Biochemist: The target is the allergen Asp f 7: MAPIFKSLFLLGTLAATSLAAPLQTTTNQKRAASSCTKDAPCNGQVTFYDTATSASAPSSCGFTNDGETESVLALPHGIMTDEDCGKTVTVKYGGITKTGKAVDKCMGCDDTSIDLSRHFFTELAALLEGRLFGVEWYME

The starting minibinder is: LLREFRRFLERAAGNKERFRAQVSALEFLDERARVAGEFNRLARVEGLTDEMLAEYNRLDDRHWDLYEAIYMQ

This is the structural model for those sequences.
Amino acid sequence: MAPIFKSLFLLGTLAATSLAAPLQTTTNQKRAASSCTKDAPCNGQVTFYDTATSASAPSSCGFTNDGETESVLALPHGIMTDEDCGKTVTVKYGGITKTGKAVDKCMGCDDTSIDLSRHFFTELAALLEGRLFGVEWYME
Amino acid sequence: LLREFRRFLERAAGNKERFRAQVSALEFLDERARVAGEFNRLARVEGLTDEMLAEYNRLDDRHWDLYEAIYMQ
């Protein structure tokens, strides 16, 4: 009997598990290089949109939200990942600082612009303004 | 007397036009918010059609025209 020869296959398996780190590092590098953090905030435009209120058609994060009462937002689709779902986002405009939660992807946003619930937008400006310029924001 | 009343009517007409423009702007902003909400939810559906993207861009272009008419004039 040669039970020793079975150990060679397990050794190859252990080496393969350490190789998974390069793939995770590459994905994390892309995320770690994402702008719009507290140390590297974004400056862009702000609009408002109607949030998902039906469980049969949830937001891209899988939530339903009442945009008339909740401070929530959609992040730019070009930079958002699923790991950003539920993050607190700080928005600064006109000397006002407010926070909300990321729940969705903004398909019409460039990489520095965000789309707020109506409630969140009204914490910064009147709805009639429609679009705000020069807004600083970042993900926590 | 008549001149003073005419001036009052002219100011009231100007306020009506501004109010109607603001109402039209709010109606458009409501429609944009609804359409943007639908497109944001479509992030879960791969392959957004060119027609869907063109519709969103038309609303965004109209949003800019409206903003210019209200705030940059």

All structures and binding outcomes here are predictions, with no experiments behind them.

Is Y67K, in the binder's helix 4, predicted to favour or disfavour binding?

Structural biologist: Y67 rests against target F133, and the substitution is predicted to do neither. Lysine forms a salt bridge and a backbone hydrogen bond with target E129, apparently an even trade.

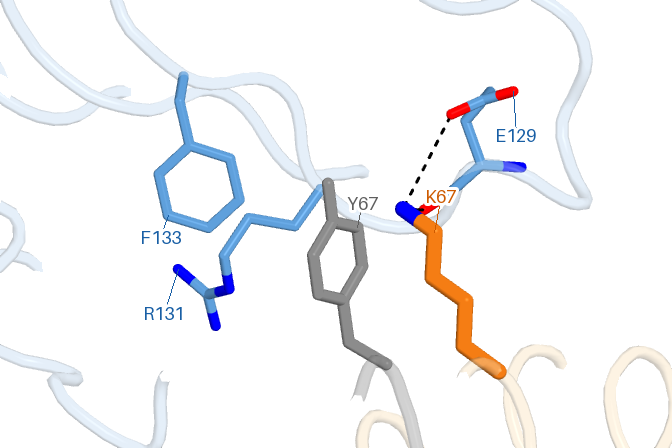
Y67K near target E129, R131 and F133, with the old side chain gray, the new one orange and target residues blue. Throughout, dashed lines are the polar contacts of just the one model drawn; the text counts only contacts that most of the models share.

Biochemist: Does A36V/N40W/Y71N cost us any binding?

Structural biologist: In helix 3, binder A36 grazes target Y49 and D115, and N40 hydrogen-bonds to target M107's backbone. In helix 4, Y71 touches target L128 and E129. Predicted binding holds. Valine meets target Y49, tryptophan covers target Y49 and C106 through G108 while bonding to D115, and asparagine bonds to target E129's backbone. Binder R32 loses its salt bridge to target D115, perhaps offsetting the gains.

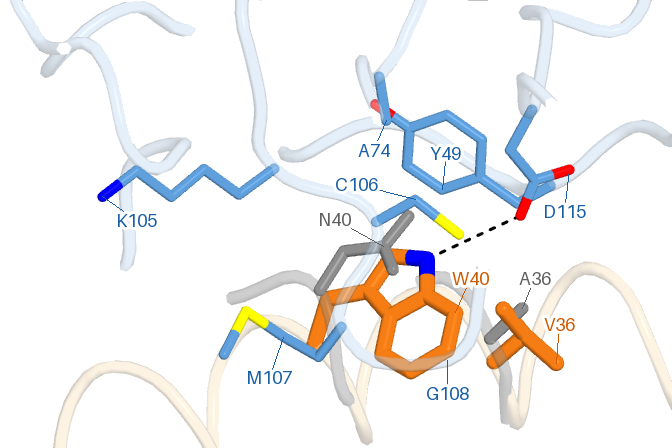
N40W and A36V near target Y49, M107 and D115.

Biochemist: How does A33L affect recognition?

Structural biologist: A33, in helix 3, nestles against target F48 and Y49, bonding backbone to backbone with D50. Predicted recognition suffers greatly, and no reliable binding arrangement emerges. Leucine probably prevents that close approach.

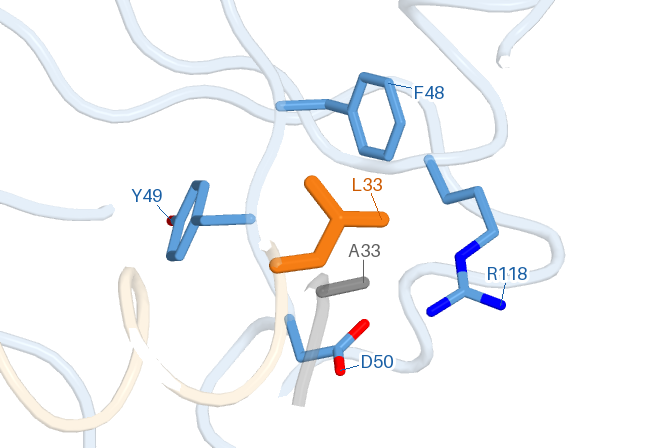
A33L near target F48, Y49, D50 and R118.

Biochemist: Is D30L/R32Y/A33W a downgrade from the baseline?

Structural biologist: Alongside A33, binder D30 pairs with target R118, while binder R32 engages target T47, D115 and the F48 backbone. Yes, a large predicted downgrade, with no dependable placement. Lost salt bridges or crowding could each be responsible.

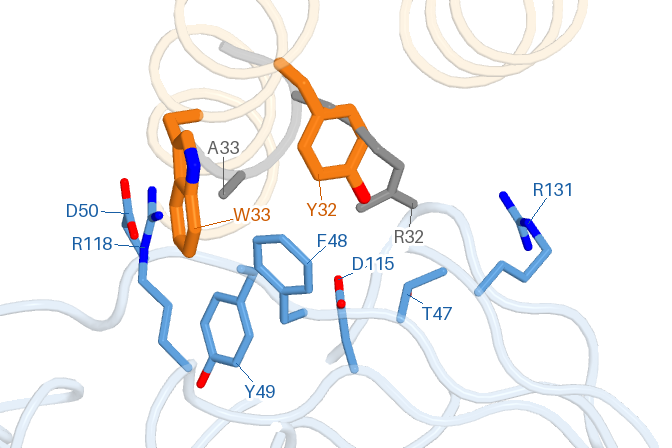
R32Y and A33W overlaid on the earlier pose, near target F48, D115 and R118.

Biochemist: Does L48R favour or disfavour binding?

Structural biologist: L48, in a binder loop, leans on target M107. Neither, by prediction. Arginine keeps that contact and bonds to the methionine's backbone, but binder R32 loses its bonds to target F48 and D115, possibly cancelling any benefit.

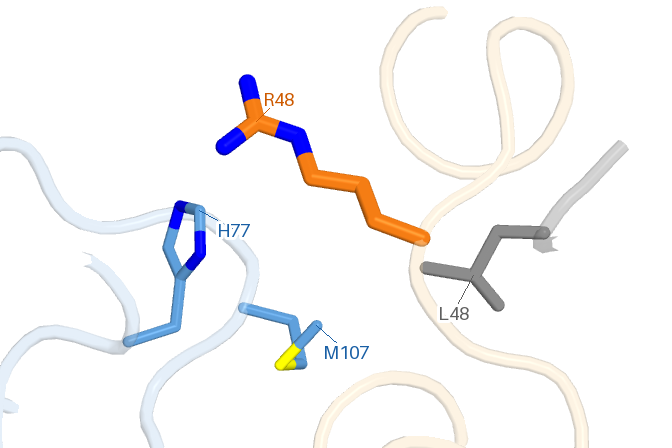
L48R near target H77 and M107.

Biochemist: Is there a binding cost to F39Y?

Structural biologist: F39, in helix 3, only brushes target M107. No cost is predicted. Tyrosine settles against target M107 and G108 while binder L48 leaves M107, suggesting that packing is merely redistributed.

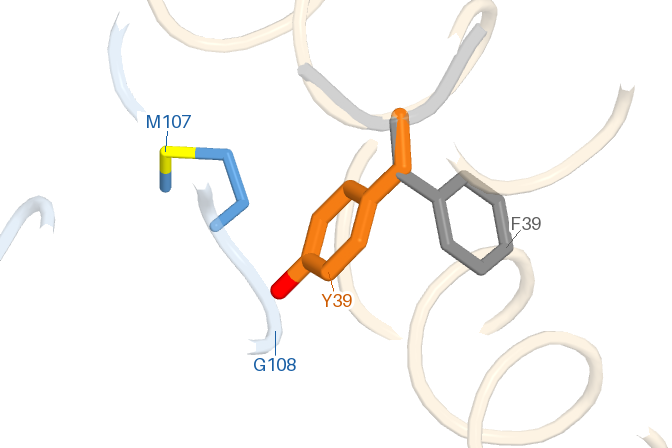
F39Y near target M107 and G108.

Biochemist: Help me understand how F39I/R41P/R44H affects recognition.

Structural biologist: Beyond F39 in helix 3, binder R41 bonds to the backbone of target D50 and T51 and touches A52 and A57. Binder R44 lies against target P58 and S60. Modelled recognition suffers badly, leaving no convincing complex. Proline may disrupt the helix, though its effect is not isolated.

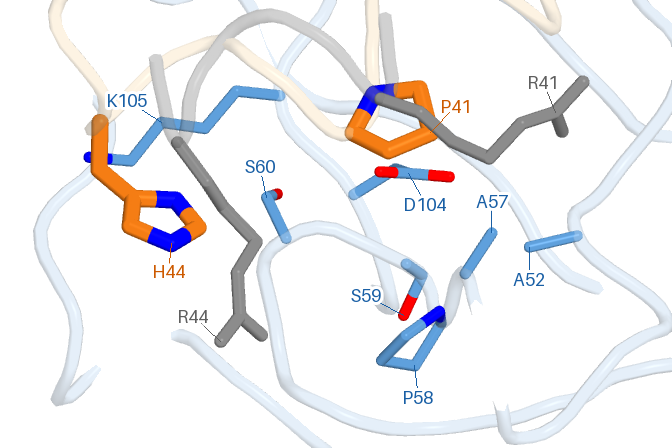
R41P and R44H near target A57, P58 and S60.

Biochemist: Should we consider L29M/A33D/R41W a downgrade?

Structural biologist: L29, in helix 3, touches target F48, L128 and G130, while binder A33 and R41 both hold target D50's backbone. No, it is a large predicted upgrade and becomes the baseline. Methionine contacts target F48 and L128, and tryptophan meets target A57. Aspartate pairs with target R118 but sits near the like-charged D50. Binder R44 also gains a salt bridge to target D104. This candidate alone cannot apportion the credit.

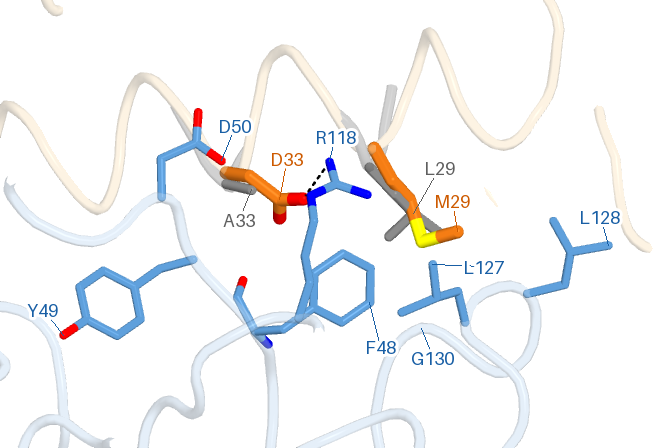
A33D and L29M near target F48, D50, R118 and L128.

Biochemist: Comment on whether D33A favours binding.

Structural biologist: Binder D33 has that salt bridge to target R118 and that close approach to D50. Restoring alanine favours predicted binding, and this becomes the baseline. It keeps the packing on target F48 and Y49 and the backbone bond to D50. Relieving repulsion or crowding probably outweighs the lost bridge, so the earlier gain belongs to L29M, R41W or both.

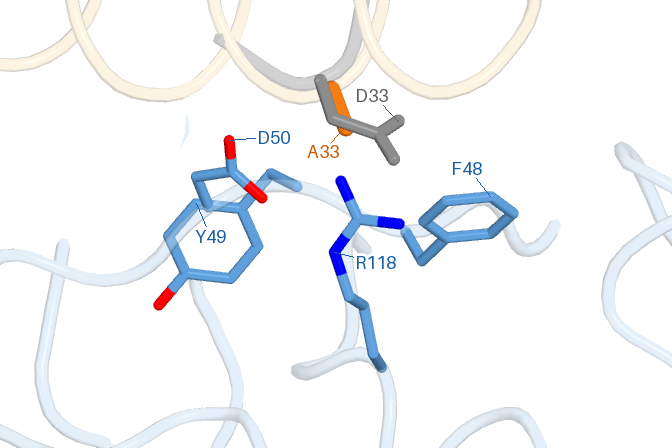
D33A near target F48, Y49, D50 and R118.

Biochemist: Does A33Y cost us anything?

Structural biologist: Binder A33 again sits against target F48, Y49 and D50. Yes, much predicted binding is lost. Tyrosine retains those contacts and reaches target R118, so the contacts alone do not explain it. As with leucine, I suspect too much bulk.

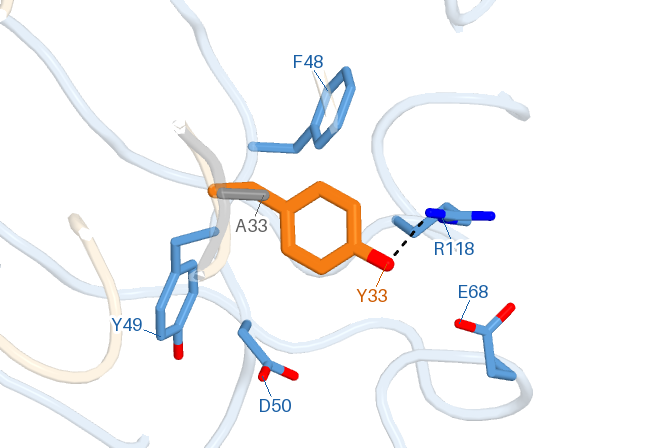
A33Y near target F48, Y49, D50 and R118.

Biochemist: What does F39H do to recognition?

Structural biologist: In this baseline, binder F39 covers target M107 and G108. Predicted recognition falls sharply, and the binder has no trustworthy placement. The smaller, more polar histidine may suit this nonpolar patch poorly.

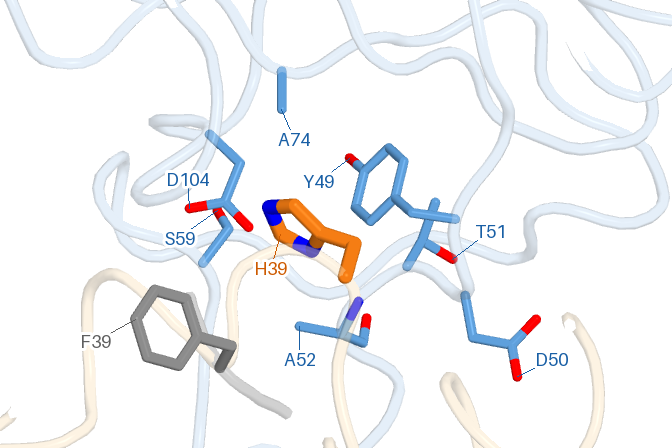
F39H overlaid on the earlier pose, with target Y49, D50 and D104.

Biochemist: Would R34Y/F39Y/N40R be a downgrade?

Structural biologist: In helix 3, R34 makes a backbone hydrogen bond with target D50, F39 covers target M107 and G108, and N40 bonds to the backbone of target K105 and M107. Yes, a severe predicted downgrade, without a credible complex. F39Y is tolerated in the starting design, which casts suspicion on the other two.

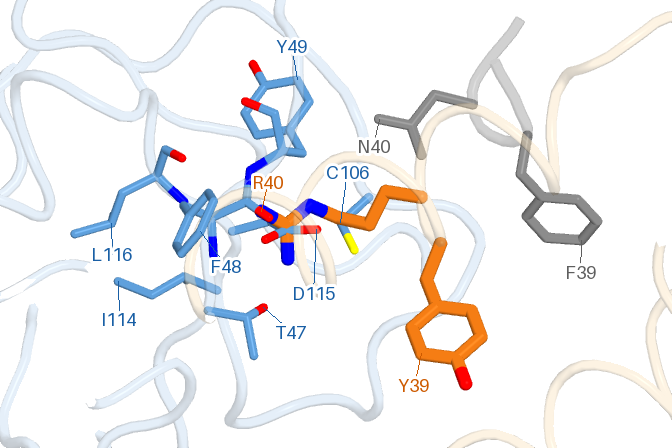
N40R and F39Y overlaid on the earlier pose, with target Y49, C106 and D115.

Biochemist: Does D30L alone favour or disfavour binding?

Structural biologist: Binder D30 forms a salt bridge with target R118. The substitution strongly disfavours predicted binding, and the binder cannot be placed reliably. Leucine offers no partner for the arginine's charge, which is the likely reason.

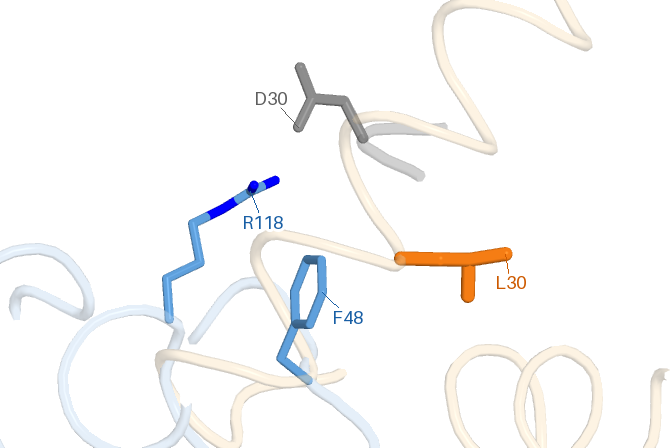
D30L overlaid on the earlier pose, near target F48 and R118.

Biochemist: Do we give up any binding with L26F?

Structural biologist: L26, in helix 3, touches target L127. No, computed binding holds. Phenylalanine contacts target L128 instead, seemingly exchanging one hydrophobic contact for another.

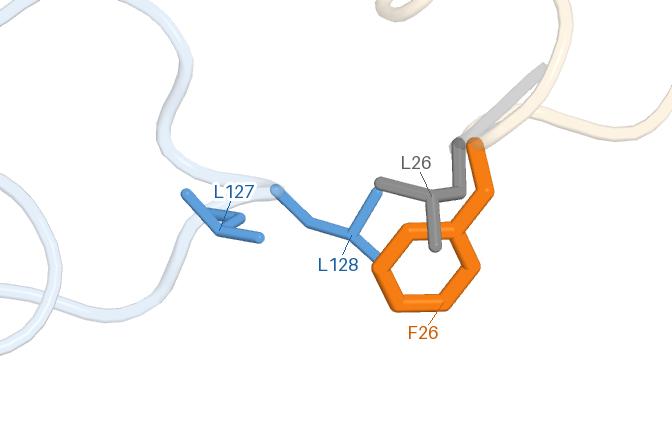
L26F near target L127 and L128.

Biochemist: I wonder how N40K affects recognition.

Structural biologist: Binder N40 hydrogen-bonds to the backbone of target K105 and M107. Predicted recognition suffers greatly. The binder shifts, lysine only skims target F48, and binder R32 loses its bonds to target T47 and D115. Since tryptophan is tolerated here in an earlier combination, charge seems a likelier cause than size.

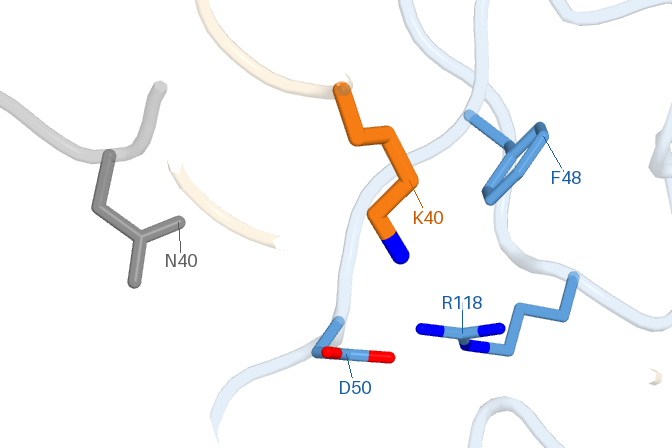
N40K with the old binder overlaid on the new pose, near target F48, D50 and R118.

Biochemist: Is G37Y/F39L/L48T a downgrade from the baseline?

Structural biologist: G37, in helix 3, lightly contacts target Y49 and D50. Binder F39 covers target M107 and G108, and binder L48 touches target H77 and M107. Yes, a large predicted downgrade, with no well-defined complex. Crowding at the glycine or thinner packing around target M107 might explain it.

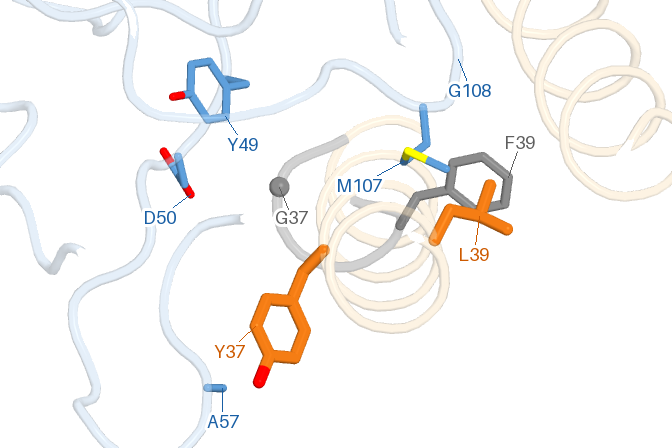
G37Y and F39L overlaid on the earlier pose, near target Y49, D50 and M107.

Biochemist: Which candidate is best overall?

Structural biologist: The one carrying L29M/R41W, predicted to bind far better than the start: LLREFRRFLERAAGNKERFRAQVSALEFMDERARVAGEFNWLARVEGLTDEMLAEYNRLDDRHWDLYEAIYMQ

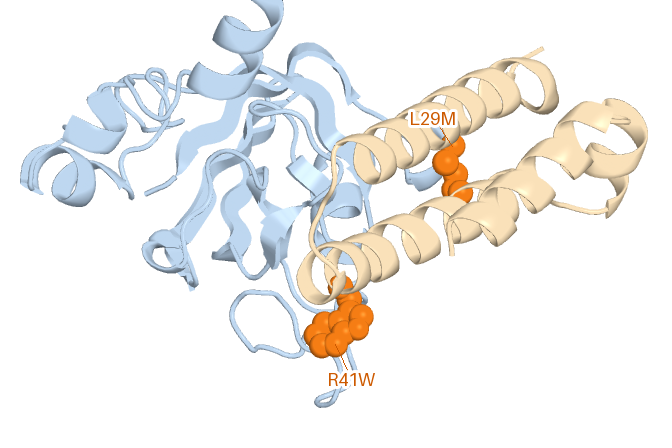
The final complex, with the target pale blue, the binder pale orange and the L29M/R41W side chains as orange spheres.

Biochemist: What does this target want from a binder?

Structural biologist: The predictions favour helix 3 lying close along target F48, Y49 and D50, with a small alanine at binder position 33. Around it, binder D30 pairs with target R118, binder R32 with target D115, and binder R44 with target D104. Methionine at 29 and tryptophan at 41 are favoured as a pair, meeting target F48 and the A57–P58 loop respectively. Binder F39 and L48 give target M107 nonpolar cover, while a neutral asparagine at 40 bonds to its backbone.

Binder positions 26, 48 and 67 tolerate some change. The predictions argue against bulk or negative charge at 33, losing the acid at 30, histidine at 39 and positive charge at 40.